The starting design was a 92-residue minibinder against bacterial 7,8-dihydroneopterin aldolase, an enzyme of folate synthesis. It sat with its strands, a helix and several loops against the target. All structures here were computed rather than measured, as was every verdict on whether an edit strengthened, weakened or preserved binding.

Target sequence: MSAGEPVRVEIRGLSAFGPHGVTEAEREVGCRIVLDISFTVAGCTAVADDELDGTVDYGAVAAVAAAIVRERSCRTLEHLCGVIADELAARFEIEELEIRAAKPEPPLAVAIDEVAISLLRAGKP

Starting design: ERIIREINNGDFSDQVYVYLVEYSDGEIFYKYKFVSGNQRLVLYVKDDPESYRKAIRFLRAILNGEFPQYKLTPEFRRNIESAIKYFERKIQ

In silico complex, binder last:
Amino acid sequence: MSAGEPVRVEIRGLSAFGPHGVTEAEREVGCRIVLDISFTVAGCTAVADDELDGTVDYGAVAAVAAAIVRERSCRTLEHLCGVIADELAARFEIEELEIRAAKPEPPLAVAIDEVAISLLRAGKP
Amino acid sequence: ERIIREINNGDFSDQVYVYLVEYSDGEIFYKYKFVSGNQRLVLYVKDDPESYRKAIRFLRAILNGEFPQYKLTPEFRRNIESAIKYFERKIQ
């Protein structure tokens, strides 16, 4: 019986809206957050047997991440990524978790397309 | 986000862009983009009174100098004021 194979899962362009920002006024009005999430399923048996319980449900991963963006209020993108990472690590059997959180068209006097940060959790978080 | 359509019905100056947008989780917003030189002010507003009130409070905070990173030219100020009045009418 196969022990499974490592598989990298990538969720790209997950767009959600939530009450984030340094000032109370920004948090009240809310902002768009775009997440890119990737992780490793170390022993993915679904490669061989096409069974769902041999992998991680990436739809559920996306739903949990989007819910955190909607329901939590963070001052910094760094903290938002940390909250998402902690919750994903607690609920899913994943490794090498990377979360990129971007704020498109940030409210700055300088015209830039986005500000983003990436949080990397090596190994089993 | 997916842009469903651009809204151009004459309620705002040509420096204010309005889009209907959809997010990955199916939520729908009106995206208001105010352009002033290199400055961009973007708001996402739902068609409900609380969302309009939050938008008004944020725009008033900008007019009151609580976001000093914005340079409030006369035209930028007028466009913000017009948006506040528009949102106030939507609450009525």

At one end of the site, the binder's Y23, F29 and Y44 gathered around the target's F17, while binder S24 hydrogen-bonded to the backbone of the same target strand. Binder F58 and F67 leaned on a target helix at A25 and E26, and binder Y70 rested on P107 in a target loop. Salt bridges tied binder E1 to target R32, binder D25 to target R70, binder K31 and K33 to target E105, and binder R57 to target E28. Each new design was made from, and compared with, the best one so far, called the baseline.

The first design changed R to L at position 40 and F to R at position 67, and predicted binding went down. On the binder's fourth strand, R40 had only grazed the target's P106 and P107, while the loop residue F67 had covered the target's T23, A25 and E26. Trading that ring for a flexible, charged side chain may have cost packing, but the design could not be placed reliably enough to tell.

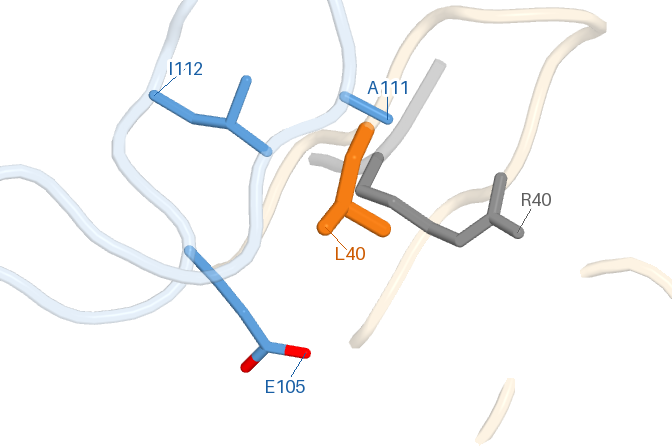
R to L at position 40 near target E105, A111 and I112, with the old side chain in gray, the new one in orange and target residues in blue. In every panel, a dashed line is a polar contact in that particular model; the discussion ignores those that don't recur across predictions.

After E to R at position 1 and F to K at position 29, the binder was predicted to hold the target more loosely than the baseline did. The first edit put a positive charge where glutamate had paired with the target's R32, and the second removed a third-strand ring from the target's F17. Repulsion and lost packing were both plausible, though no dependable pose emerged.

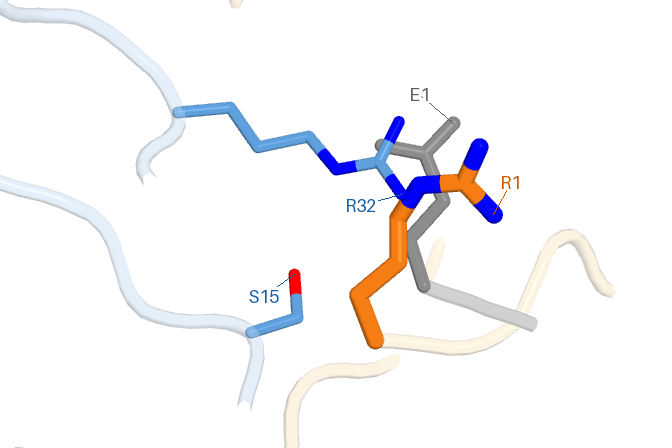
E to R at position 1, laid onto the earlier pose, with target S15 and R32.

A design with Y to W at position 23 and R to E at position 40 was flagged in the modeling as probably looser than the baseline. Binder Y23, on the second strand, had lain across the target's S15, A16, F17 and R32, where tryptophan may have been too bulky. With the new pose uncertain, that could not be separated from the charge reversal at position 40.

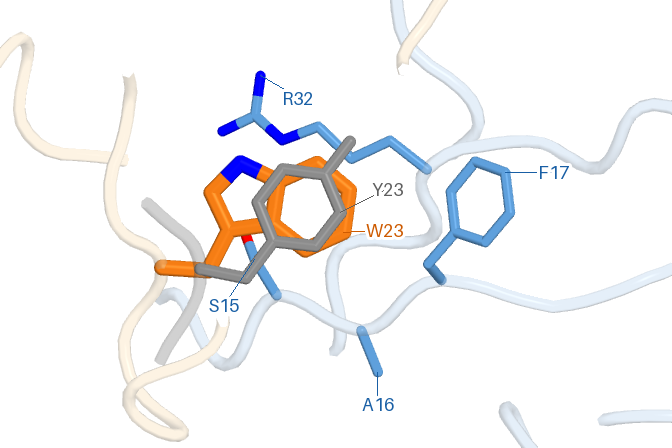
Y to W at position 23 beside target S15, A16, F17 and R32.

Introduced together, S to A at position 24 and E to A at position 27 were a neutral change for predicted binding. The binder's loop serine had hydrogen-bonded to the target's G13 and S15, and its third-strand glutamate had just brushed the target's R70. Neither alanine kept a lasting contact, which suggested that the serine's bonds were dispensable in this setting. The starting design remained the baseline.

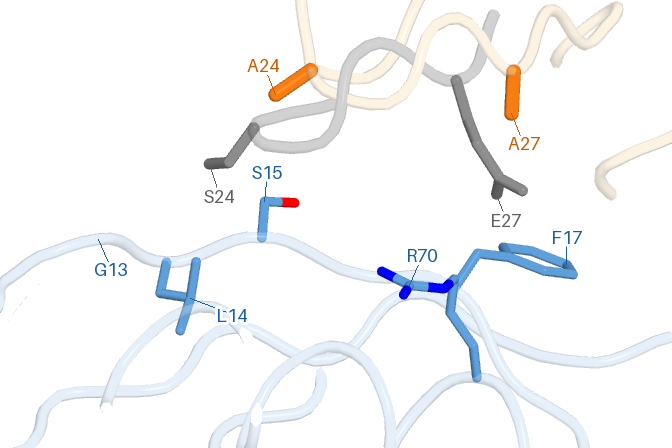
S to A at position 24 and E to A at position 27, with target G13, L14, S15, F17 and R70.

Modeling suggested that, with Y to M at position 23 and S to N at position 24, the binder gained affinity. Methionine still lay against the target's S15 and R32, though it no longer reached A16 or F17. Asparagine kept hydrogen bonds to the target's S15, gave up the one to G13 and added packing against L14. A flexible methionine may have let this stretch settle better along the target strand, but neither edit was tested alone. Both were carried into the new baseline.

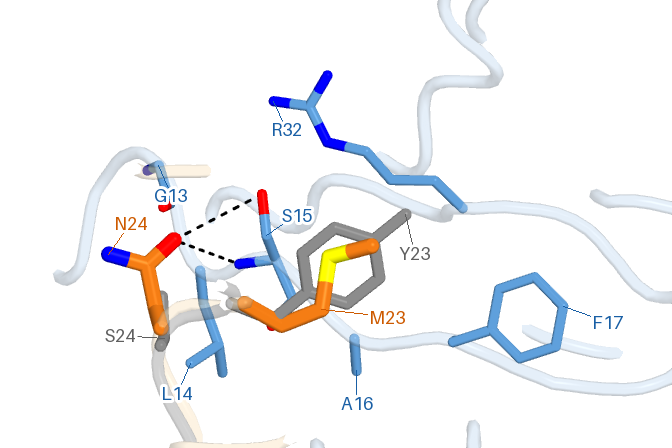
Y to M at position 23 and S to N at position 24, with target G13 through F17 and R32.

For L to K at position 43 and R to A at position 57, the direction of predicted binding was steeply downward. Binder R57, on the first helix, had formed a salt bridge with the target's E28, which alanine cannot do. Binder L43, on the fourth strand, had lightly touched the target's V29, a nonpolar neighbor poorly suited to lysine. Either edit could have hurt, and the design had no trustworthy pose.

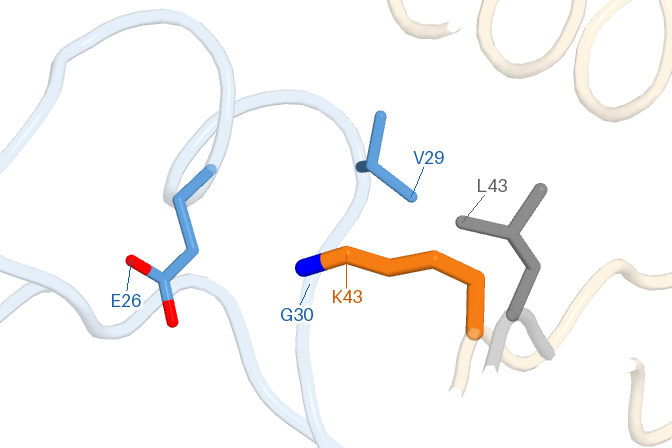
L to K at position 43 near target E26, V29 and G30.

After N to W at position 24 and L to R at position 43, the binder was expected to grip far more loosely than the baseline. A large ring replaced the small polar side chain beside the target's L14 and S15, and a positive charge again replaced the leucine near the target's V29. The new contacts could not be read with confidence, though this design and the previous one hinted that position 43 disfavored positive charge.

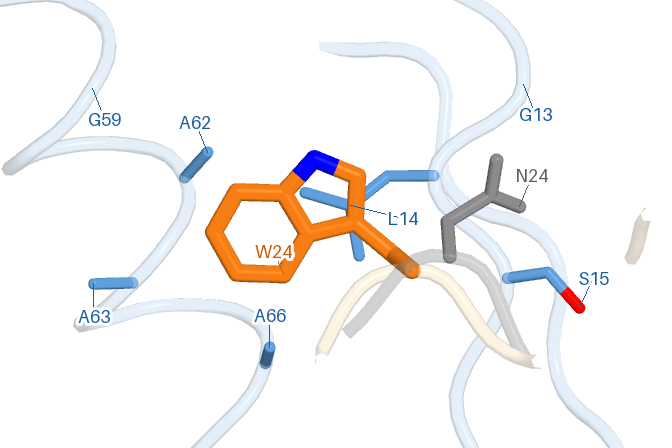
N to W at position 24 with target G13, L14, S15, A62 and A66.

The pairing of Y to F at position 44 and Y to M at position 70 was flagged as probably much tighter than the baseline in the predictions. Without its hydroxyl, the fourth-strand ring at position 44 stayed on the target's F17 and let go of R32. In the binder's loop, position 70 moved from the target's P107 to L108, a good nonpolar partner for methionine.

Farther off, binder N38 gained packing and a backbone hydrogen bond with the target's A111, while binder N24 lost its backbone pairing with the target's S15. The binder seemed to have shifted its hold toward the target's L108 to A111 stretch, although which edit drove this was unknown. Both entered the baseline.

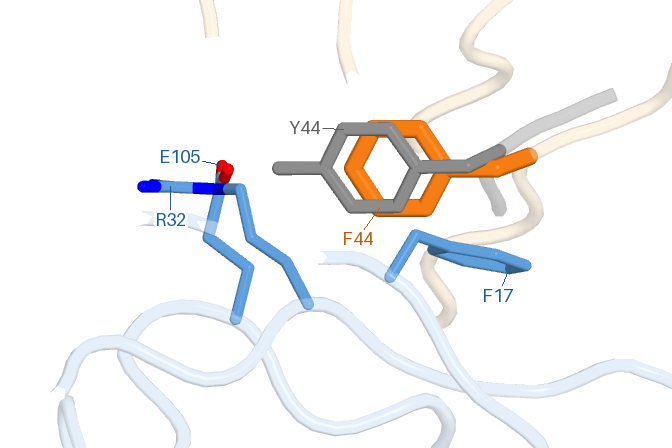
Y to F at position 44 with target F17, R32 and E105.

Introduced into this binder, F to Y at position 29 and A to V at position 55 were a large setback for predicted binding. Local contacts did not explain it: tyrosine still met the target's F17, and valine on the first helix skimmed the target's V29 as alanine had. Elsewhere, despite some new contacts, binder R40 lost its backbone hydrogen bond to target A109 and binder L41 came off target L108, so the cost may have been indirect.

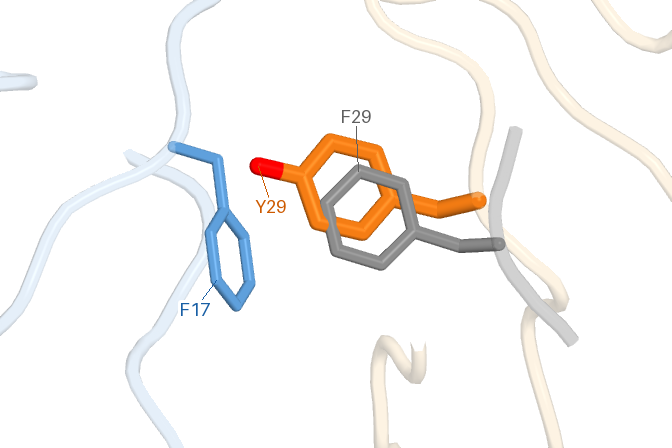
F to Y at position 29 beside target F17.

Modeling suggested that, upon K to Y at position 31 and F to V at position 58, the binder lost a great deal of affinity. Binder K31, on the third strand, had paired with the target's negatively charged E105. Binder F58 had reached from the first helix across the target's A25, E26, V29, P107 and L108. No clear pose was found, but tyrosine lacks the charge for the first job and valine was probably too short for the second.

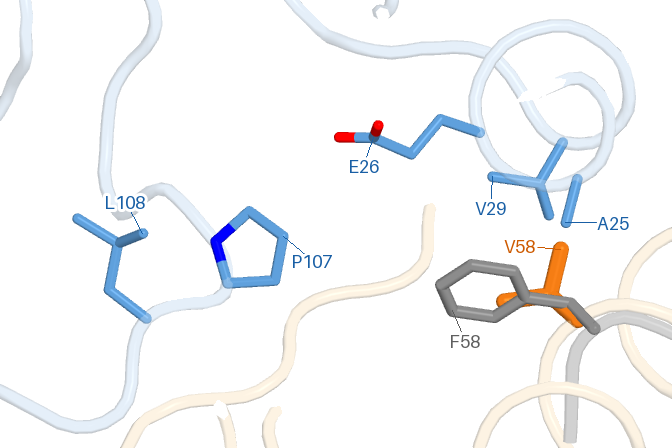
F to V at position 58 with target A25, E26, V29, P107 and L108.

With F to Q at position 58 and M to L at position 70, computed binding went sharply down. Both original side chains had pressed against the target's L108. Glutamine brought a polar amide to a largely nonpolar patch, and branched leucine might not have fitted where methionine had. These remained inferences, since the binder's placement was unresolved.

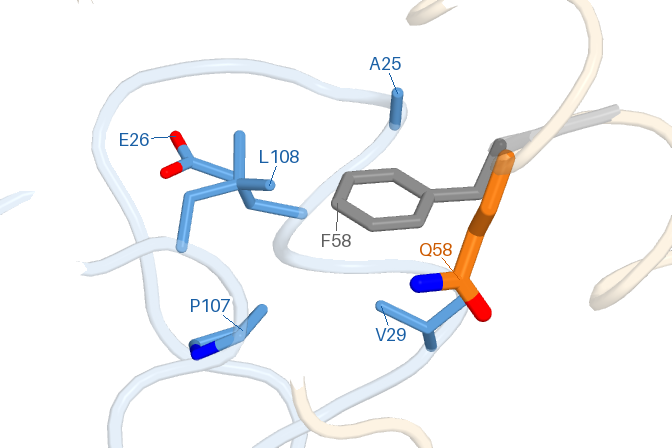
F to Q at position 58, laid onto the earlier pose, with target A25, E26, V29, P107 and L108.

After V to S at position 42 and F to D at position 67, the modeled hold on the target was far looser than the baseline's. Serine, on the fourth strand, made a new hydrogen bond to the target's E105, but valine's backbone pairing with target P107 was gone. Aspartate only grazed that proline, whereas phenylalanine had covered the target's T23, E26 and L108. New polar contacts apparently did not repay the lost packing and backbone bonding.

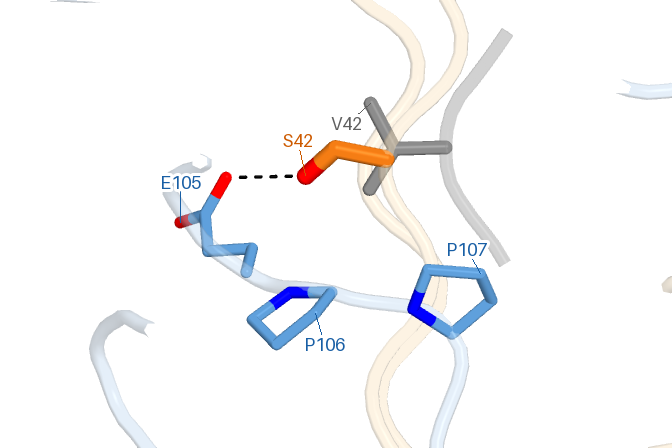
V to S at position 42 with target E105, P106 and P107.

The modeling flagged L to W at position 43 and I to Y at position 62 as probably much looser than the baseline. Leucine had by now settled against the target's V29, which tryptophan hardly reached. Isoleucine, on the first helix, had rested on the target's L108, while tyrosine found no stable partner. Both larger side chains thus made less contact, perhaps because they did not fit, and binder R40 again lost its backbone bond to target A109.

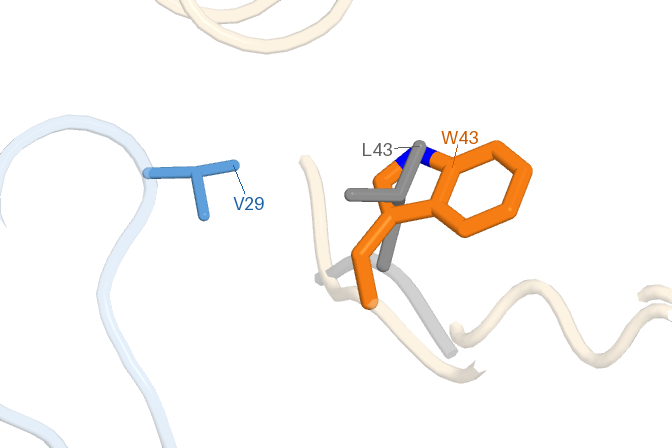
L to W at position 43 beside target V29.

Introduced together, N to F at position 24 and R to F at position 40 were a setback for predicted binding. In the baseline, the asparagine had sat against the target's F17 and R70. Phenylalanine instead met the target's L14, A62 and A66 and restored backbone pairing with S15. The ring at position 40 kept the backbone bond to target A109 and added packing there and on E105 and P106. Binder F58 and F67 both came off target E26, but the contacts gave no clear reason for the decline.

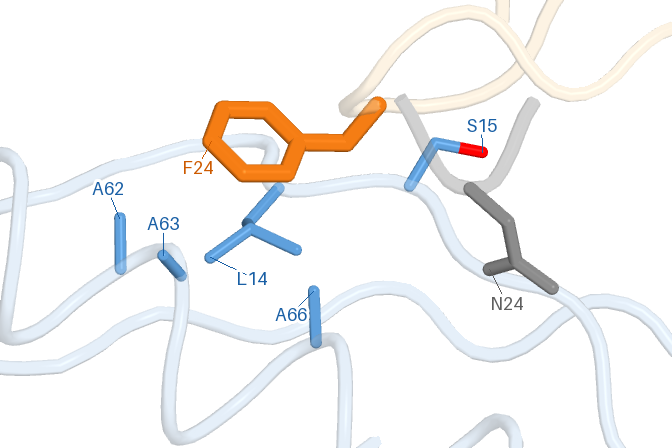
N to F at position 24, with the old binder laid onto the new pose, near target L14, S15, A62, A63 and A66.

Modeling suggested that the binder lost affinity upon Q to R at position 39 and I to F at position 62. Glutamine, on the fourth strand, had lain against the target's V110, whereas arginine merely brushed A109. Like tyrosine before it, phenylalanine at position 62 failed to keep contact with the target's L108. The backbone bonds from binder N38 and R40 to target A111 and A109 also disappeared, suggesting that the paired strands had loosened.

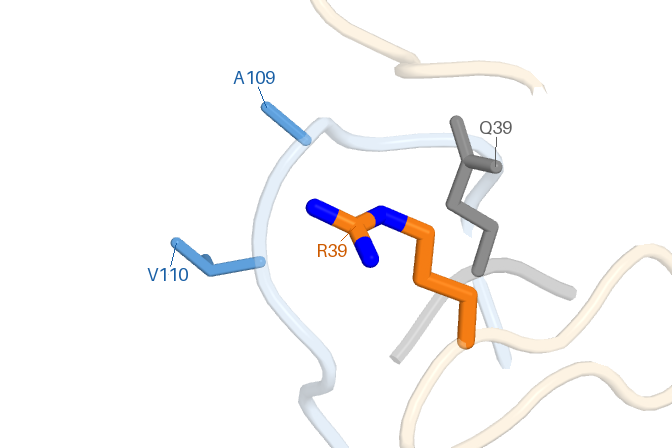
Q to R at position 39 with target A109 and V110.

For L to M at position 41 and A to L at position 55, predicted binding pointed strongly downward. Binder L41 had met the target's L108 from the fourth strand, and binder A55 had sat at the fringe of the target's V29. There was no reliable pose to inspect. Both designs that enlarged position 55 fared badly, consistent with limited room there, though each carried a second edit.

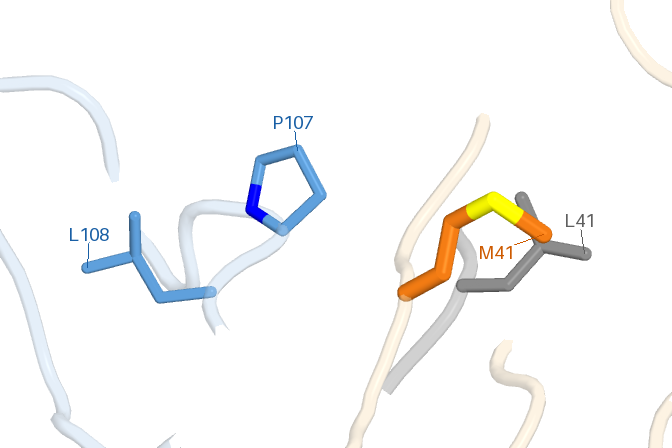
L to M at position 41 with target P107 and L108.

After R to N at position 40 and K to E at position 54, the binder was predicted to hold on far more loosely than the baseline. Binder K54, on the first helix, had rested against the target's E28, so glutamate there would have brought negative charges together. Binder R40 had bonded to target A109 through its backbone, which asparagine could in principle also do. Repulsion was therefore an appealing explanation, but the pose was too uncertain to confirm it.

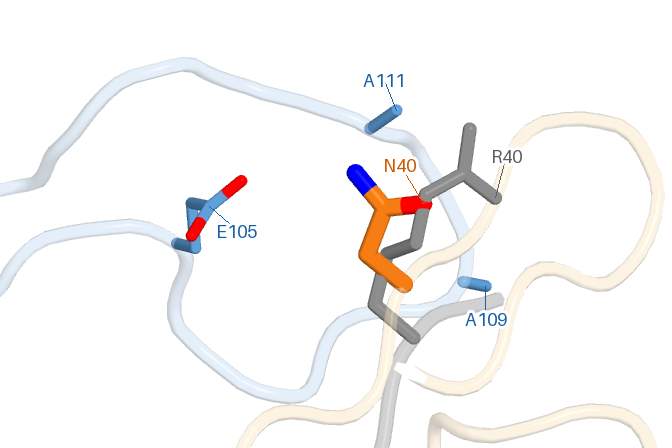
R to N at position 40 with target E105, A109 and A111.

A design with F to W at position 29 and F to M at position 58 was flagged in the predictions as probably much looser than the baseline. Tryptophan stayed on the target's F17. Methionine kept the target's A25, E26 and V29 but lost P107 and L108, and the backbone bond between binder R40 and target A109 went too. Together with the valine and glutamine designs, this suggested that the ring at position 58 mattered as a bridge between the target's helix and the region around its L108.

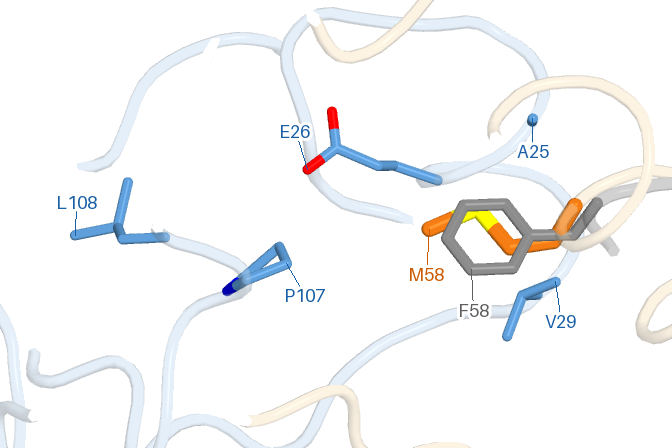
F to M at position 58 with target A25, E26, V29, P107 and L108.

Introduced into the baseline, N to S at position 24 and A to L at position 61 were an improvement for predicted binding. The restored serine left asparagine's spot by the target's F17 and R70, hydrogen-bonded to the target backbone at G13 and S15, and nestled against L14. Leucine, on the first helix, just reached the target's A25, where alanine had made no lasting contact.

Binder M23 also gained the target's S15 and A16, and binder D25 regained its salt bridge with target R70. Those same gains had appeared in the unsuccessful design with phenylalanine at position 24, so they could not be the whole story. Serine's side-chain hydrogen bonds, the added leucine or both may have made the difference. Both edits were kept.

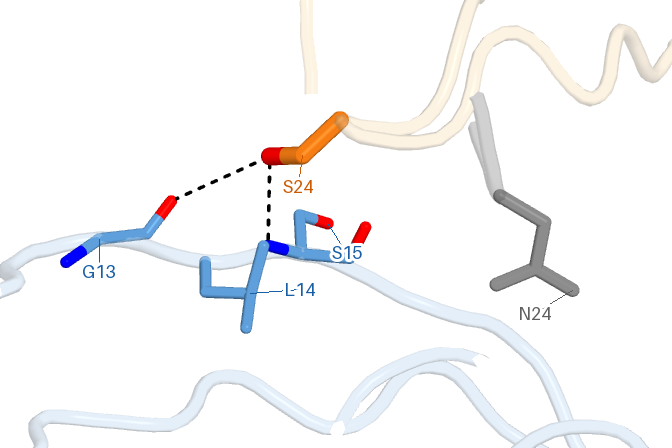
N to S at position 24, with the old binder laid onto the new pose, beside target G13, L14 and S15.

That design was the best overall, with a confidently modeled interface and predicted binding far better than the start's. It carried Y to M at position 23, Y to F at position 44, A to L at position 61 and Y to M at position 70, while position 24 had returned to serine.

Final design: ERIIREINNGDFSDQVYVYLVEMSDGEIFYKYKFVSGNQRLVLFVKDDPESYRKAIRFLRLILNGEFPQMKLTPEFRRNIESAIKYFERKIQ

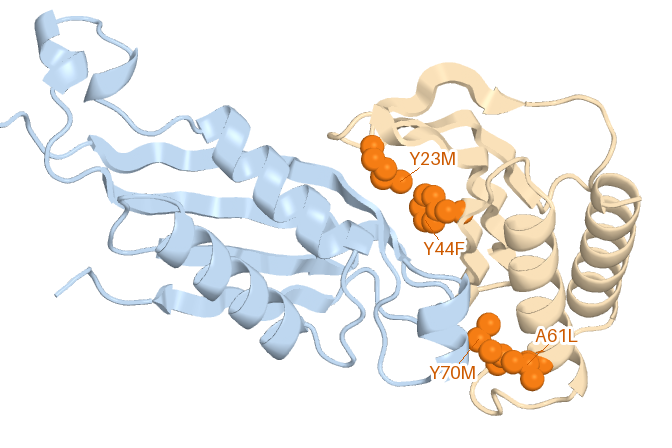
The whole final complex, with the target in pale blue, the binder in pale orange and side chains that differ from the start as orange spheres.

Because the edits came in pairs, the lessons for single positions were inferences. Above all, the predictions favored a binder that surrounded the target's L108 with nonpolar side chains: leucine at position 41, phenylalanine at 58 and 67, isoleucine at 62 and methionine at 70. Next to that cluster, they favored backbone hydrogen bonds from binder positions 38, 40 and 42 to the target's A111, A109 and P107, with leucine at 43 against the target's V29.

Around the target's F17, they favored methionine at binder position 23 and phenylalanine at 29 and 44, with a small polar residue at 24 to bond to the target's backbone. The favored charges complemented the target's: acidic residues at binder positions 1 and 25 for target R32 and R70, lysine at 31 for target E105, and basic residues at 54 and 57 for target E28.

The predictions went against designs that reversed or removed those charges, replaced the rings at positions 58 or 67, put charge at 29 or 43, or added bulk at 24, 29, 43, 55 or 62. On this target, a larger side chain or an extra contact was no guarantee of tighter predicted binding.